User: The target is 8-oxo-dGTP diphosphatase from Legionella.

Target sequence: MKVAVAVIVDNDQRILITRRPAHASHGGMWEFPGGKLEEGEAADQALTREIDEEVGIQINKCSFLGEIDHQYPHRTVTLVVFLVDQFTGLATCRENQMDLCWVPFEQLSNYSFPEANYKIVQLLKAHASFSAEHSL

Starting minibinder: SLAEAQAIADRFSVEEAIRQIRALYQRVHLPEDRRLNRQVAEARQAGDPEGYRRALAAFQAFLASVRPLRQLMGALKEKRRQQDEEEDGGGQ

Expert: All structures and binding effects here are computed, not measured, and may be mistaken.

User: What does histidine in place of the binder's Met73 do?

Expert: It is predicted to strengthen binding. On helix 3, methionine only grazes the target's Glu95, whereas histidine hydrogen-bonds to it. A polar ring probably suits this acidic neighbor better. This variant becomes the template.

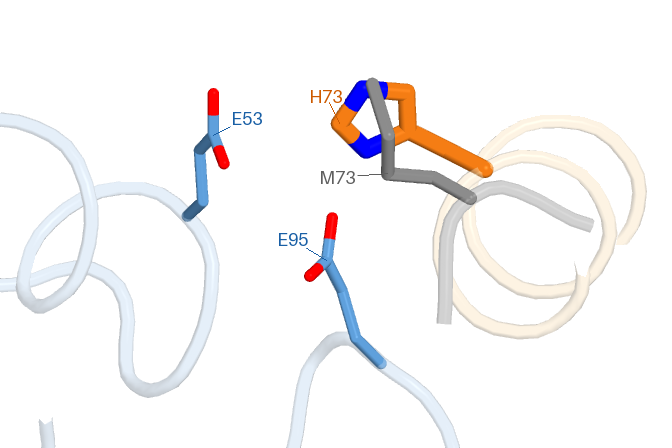
Histidine (orange) in place of Met73 (gray), with the target's Glu53 and Glu95 (blue). Each close-up shows one of several predicted models, with close polar atoms joined by dashes; the discussion ignores those that don't recur across predictions.

User: And alanine in place of Val40, threonine in place of Asp88 and glutamine in place of Gly91?

Expert: Together they are predicted to boost binding, and all join the template. Ala40 withdraws from the target's Leu90, against which the binder's Ala41 now packs. Thr88 still rests against the target's Arg75 but lacks aspartate's salt bridge, and Gln91 finds no lasting partner. These contacts do not readily explain the gain.

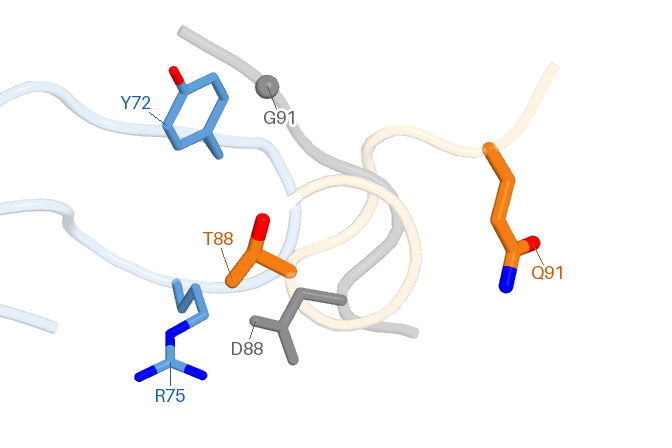
Threonine in place of Asp88 and glutamine in place of Gly91, with the target's Tyr72 and Arg75.

User: What about threonine in place of Lys77 and histidine in place of Arg81?

Expert: That is a large predicted loss. On helix 3, Lys77 forms salt bridges with the target's Glu50, Glu53 and Glu95, all of which threonine gives up. His81 loses arginine's bridge to the target's Glu31. Removing positive charge from an acidic surface is a likely cause, though either mutation could dominate.

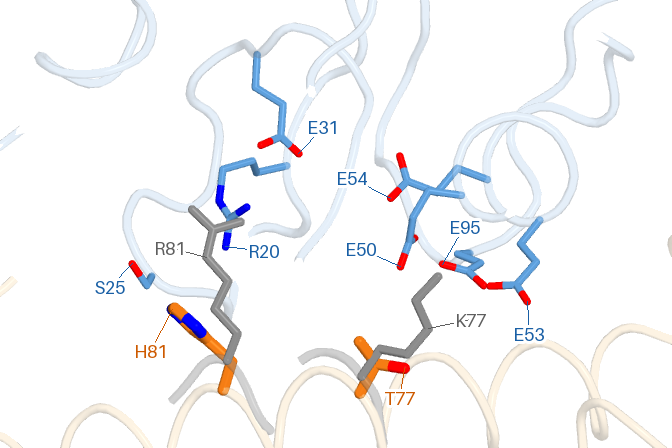
Threonine in place of Lys77 and histidine in place of Arg81, with target residues including Glu31, Glu50, Glu53 and Glu95.

User: How about tyrosine in place of Asn37 and leucine in place of Arg70?

Expert: The variant is predicted to bind more weakly. Asn37, on helix 2, hydrogen-bonds to the target's backbone at Gly56 and Leu90, while the bulkier tyrosine bonds to Gly89 instead. Leu70 cannot reproduce arginine's hydrogen bond to the target's Glu53 backbone or its salt bridge to Glu95. Both losses may contribute.

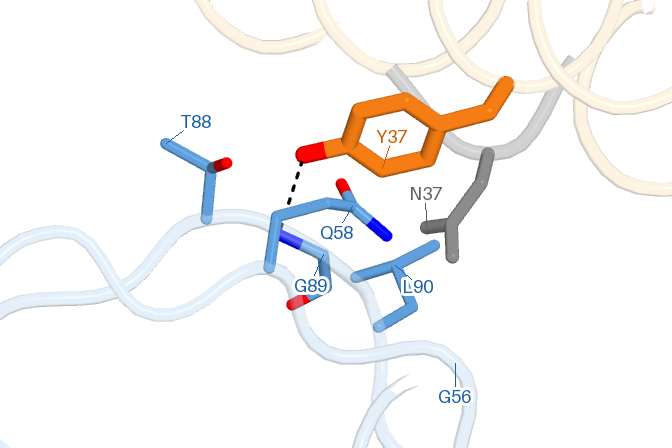
Tyrosine in place of Asn37, with the target's Gly56, Gly89 and Leu90.

User: Serine in place of Arg44 and proline in place of Leu56?

Expert: These are predicted to be tolerated, and the template stays. Both positions loosen their contact with the target's Leu90. Meanwhile the binder's Tyr52 and Arg53 engage the target's Asp99, which may compensate.

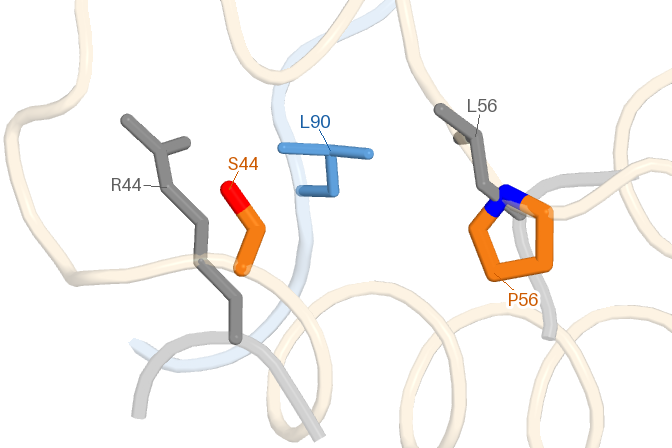
Serine in place of Arg44 and proline in place of Leu56, with the target's Leu90.

User: What happens with serine in place of Ala41?

Expert: Predicted binding hardly changes, so alanine remains. Either small side chain nestles against the target's Gly89 and Leu90, and the added hydroxyl gains no hydrogen bond to the target.

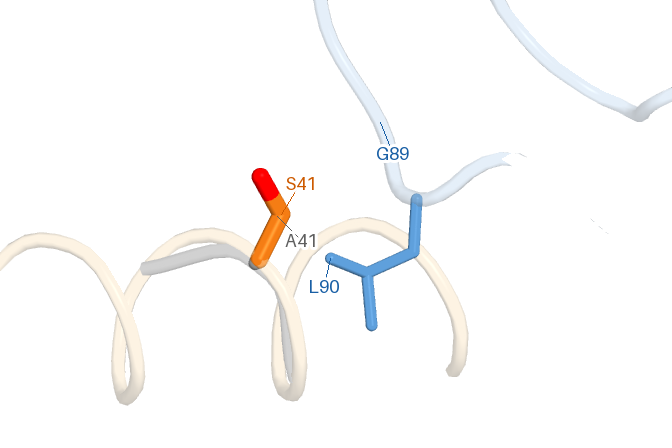
Serine in place of Ala41, with the target's Gly89 and Leu90.

User: And isoleucine in place of Leu63, isoleucine in place of Glu85 and tyrosine in place of Thr88?

Expert: The set is predicted to be neutral and is not kept. Tyr88 adds a hydrogen bond to the target's Arg75, but Ile85 drops the one to its Ser25, and Ile63 only skims its Thr92, where leucine packs. These changes along helix 3 may cancel.

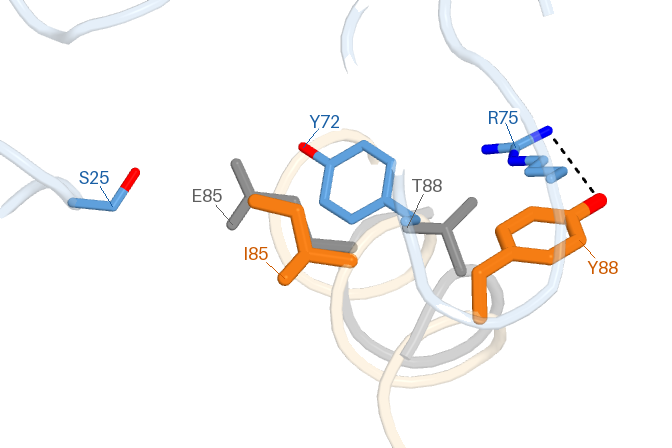
Tyrosine in place of Thr88 and isoleucine in place of Glu85, with the target's Ser25, Tyr72 and Arg75.

User: What about phenylalanine in place of Leu30, glutamate in place of Leu56 and serine in place of Glu85?

Expert: They are predicted to diminish binding. Phe30, like leucine, only brushes the target's Asp52, Glu56 has no stable partner, and Ser85 loses the bond to the target's Ser25. Packing on the target's Leu90 and Thr92 also slips. The previous variant loses that Ser25 bond too, so it is probably not the whole explanation.

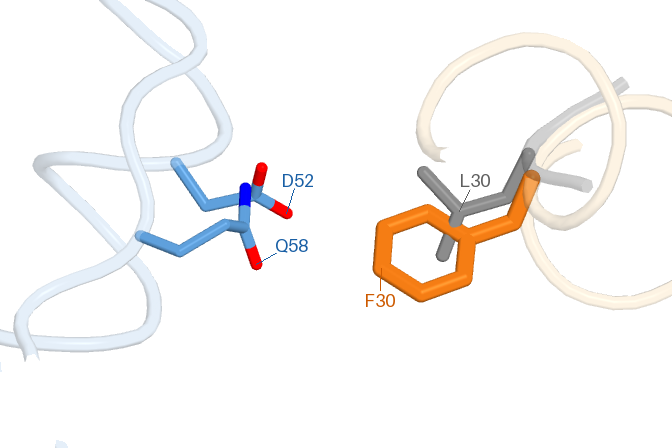
Phenylalanine in place of Leu30, with the target's Asp52 and Gln58.

User: And just serine in place of Leu56?

Expert: No real change in binding is predicted, and leucine stays. Its glancing contact with the target's Leu90 disappears with serine, suggesting that it contributes little.

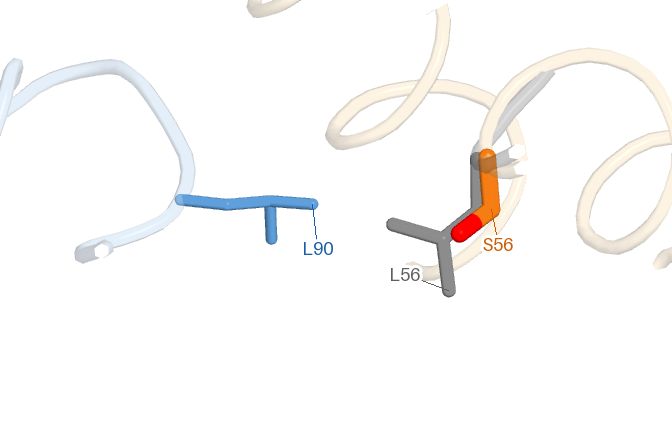
Serine in place of Leu56, with the target's Leu90.

User: What does alanine in place of Arg34 do?

Expert: It is predicted to weaken binding. From helix 2, arginine forms a salt bridge with the target's Asp52 and both hydrogen-bonds to and packs against its Gln58. Alanine does none of this. As the only mutation, it points to the value of that long, charged side chain.

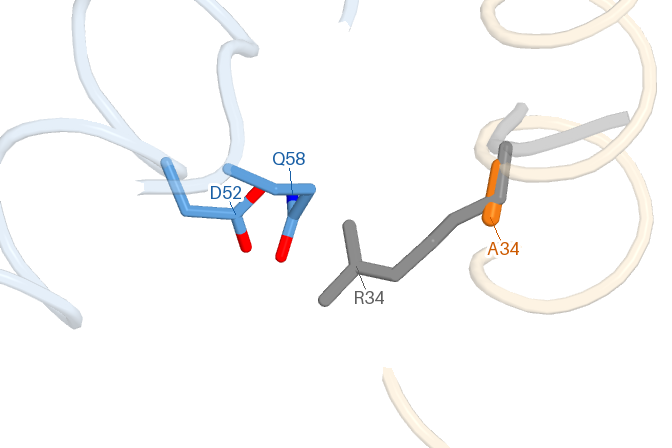
Alanine in place of Arg34, with the target's Asp52 and Gln58.

User: Leucine in place of Ala40 and arginine in place of Lys77?

Expert: This variant is predicted to bind much more weakly. Yet Leu40 packs on the target's Leu90, and Arg77 keeps lysine's salt bridges while also reaching the target's Glu54. Elsewhere, packing against the target's Gly89, Thr92 and Asn96 is lost. The larger side chains may shift the helices, but neither can be blamed individually.

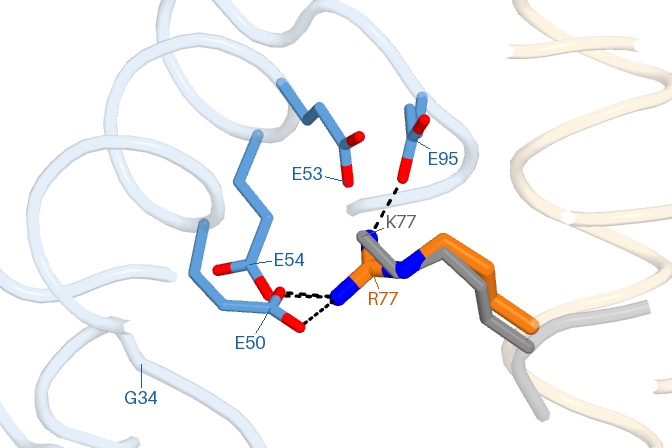
Arginine in place of Lys77, with the target's Glu50, Glu53, Glu54 and Glu95.

User: How about glutamate in place of Arg34, leucine in place of Ala41 and phenylalanine in place of Arg80?

Expert: The combination is predicted to be severely damaging. Glu34 loses the target's Asp52 and Gln58, and its charge would tend to repel the aspartate. Leu41 leaves the target's Gly89 and Leu90, perhaps being too large to fit. Phe80 trades a salt bridge with the target's Glu38 for packing there and on Lys36, plus a backbone hydrogen bond.

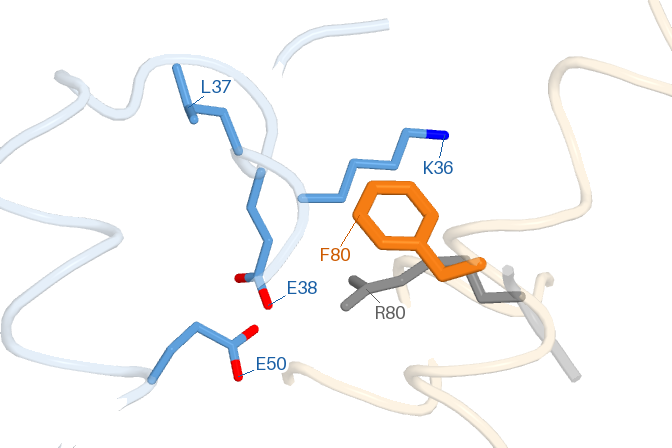
Phenylalanine in place of Arg80, with the target's Lys36 and Glu38.

User: And valine in place of Ile18, lysine in place of Arg34 and leucine in place of Gln82?

Expert: The result is a predicted loss. Lys34 preserves the bridge to the target's Asp52 but not the contacts with Gln58, hinting that charge alone is insufficient. However, Val18 and Leu82 also shed faint contacts, and the binder's Asp84 stops packing on the target's Met1 and Lys36.

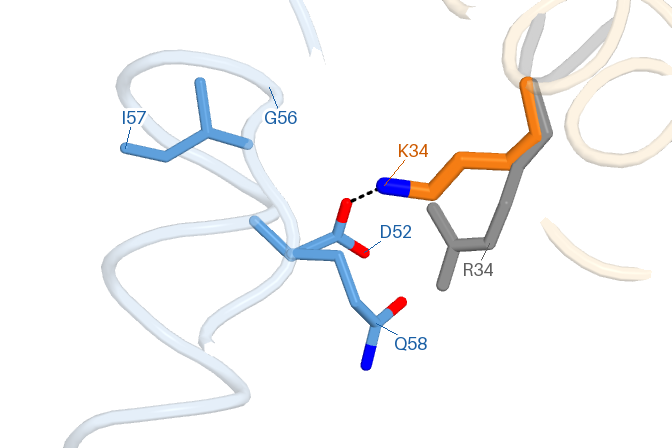
Lysine in place of Arg34, with the target's Asp52 and Gln58.

User: What about proline in place of Ala75 and methionine in place of Lys77?

Expert: They are predicted to weaken binding sharply. No reliable bound arrangement emerges, so the new contacts are unknown. Methionine lacks the charge that pairs lysine with the target's glutamates, and proline could disrupt helix 3 near the target's Asn96. Either might be responsible.

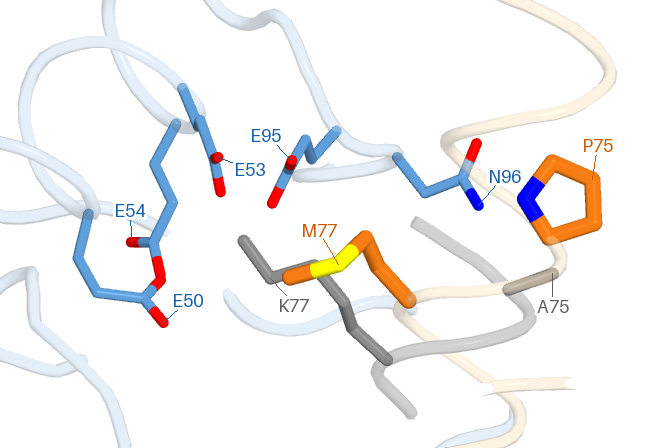
Methionine in place of Lys77 and proline in place of Ala75, with the target's Glu50, Glu53, Glu95 and Asn96.

User: Alanine in place of Leu56?

Expert: It is predicted to be tolerated, without displacing the template. As with serine, losing the light touch on the target's Leu90 seems to cost nothing.

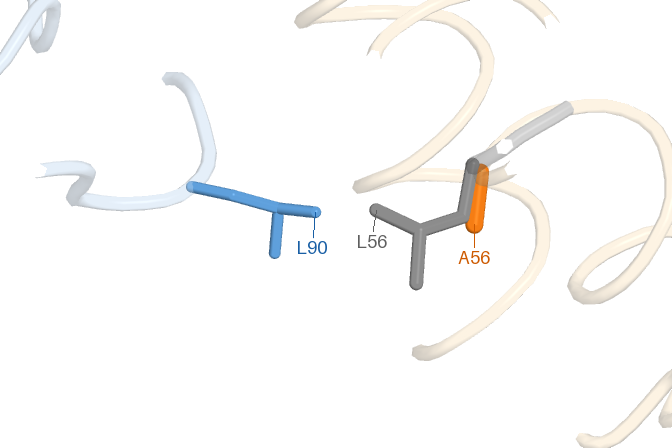
Alanine in place of Leu56, with the target's Leu90.

User: What about isoleucine in place of Leu69 and glutamine in place of Gly90?

Expert: The pair is predicted to be advantageous and enters the template. Position 69 makes no persistent target contact either way. In the binder's tail, Gln90 packs on and hydrogen-bonds to the target's Tyr72, which glycine does not engage. The binder's Thr88 also gains a backbone hydrogen bond with the target's His74. Tail anchoring may help, though neither mutation is tested alone.

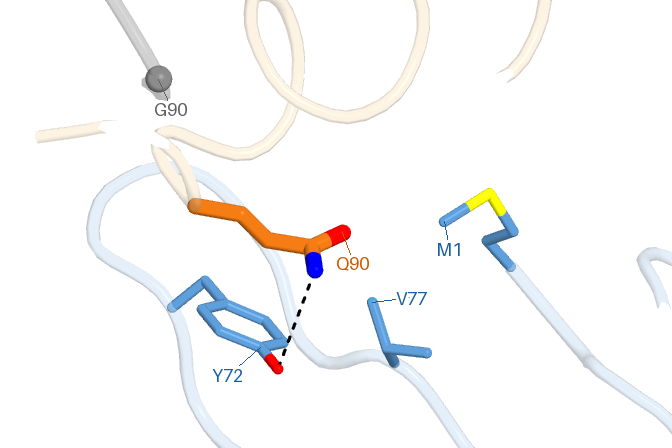
Glutamine in place of Gly90, with the old binder overlaid on the new pose and the target's Met1, Tyr72 and Val77.

User: And aspartate in place of Thr88 with glutamate in place of Gln90?

Expert: Predicted binding is about the same, so the template stands. Both positions let go of the target's Tyr72, His74 and Arg75 with no evident penalty, which casts doubt on tail anchoring as the reason for the preceding gain.

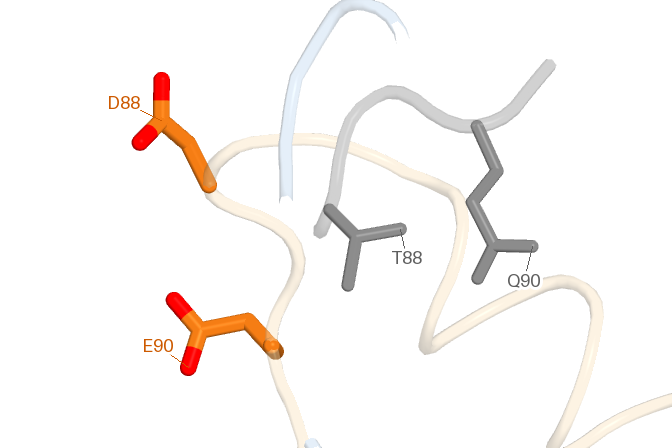
Aspartate in place of Thr88 and glutamate in place of Gln90, with the old binder overlaid on the new pose and no target residue close enough to show.

User: How about glutamine in place of Asn37, aspartate in place of Arg80 and aspartate in place of Gln90?

Expert: These are predicted to diminish binding. The longer Gln37 bonds to the target's Gln58 instead of its Gly56 and Leu90 backbone, and the binder's Ala41 loses its packing. Asp80 swaps bridges to the target's Glu38 and Glu50 for one to Lys36. Asp90 leaves the target's Tyr72, but glutamate does so without harm, making positions 37 and 80 likelier causes.

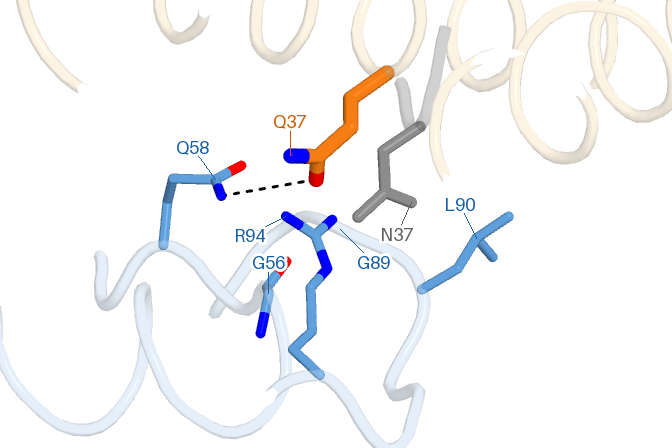
Glutamine in place of Asn37, with the target's Gly56, Gln58, Gly89 and Leu90.

User: Which design is best overall?

Expert: The template carrying Ala40, Ile69, His73, Thr88, Gln90 and Gln91. It is predicted to bind far more tightly than the start, with a confidently modelled interface.

Its sequence: SLAEAQAIADRFSVEEAIRQIRALYQRVHLPEDRRLNRQAAEARQAGDPEGYRRALAAFQAFLASVRPIRQLHGALKEKRRQQDEEETGQQQ

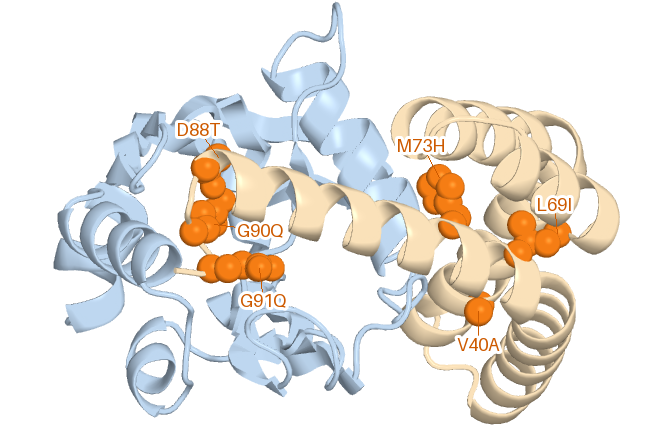
The final complex, with the target pale blue, the binder pale orange and side chains that differ from the start as orange spheres.

User: What does this target want from a binder?

Expert: The predictions favor positive and polar side chains on helix 3, facing the target's acidic surface: Lys77 at Glu50, Glu53, Glu54 and Glu95, Arg70 and His73 at Glu95, Arg80 at Glu38 and Glu50, and Arg81 at Glu31. On helix 2, they favor Arg34 spanning the target's Asp52 and Gln58, a compact Asn37 bonding to its backbone, and small residues at 40 and 41 beside its Leu90.

Only His73 and Arg34 are singled out by lone mutations; the other preferences are inferred from combinations. Binder position 56 accepts serine or alanine, and the tail contacts appear dispensable.

The predictions argue against shortening Arg34, stripping or reversing those positive charges, adding bulk at 37, 40 or 41, and perhaps proline at 75. Every variant replacing Lys77 is a large predicted loss, even with arginine, although each carries another mutation.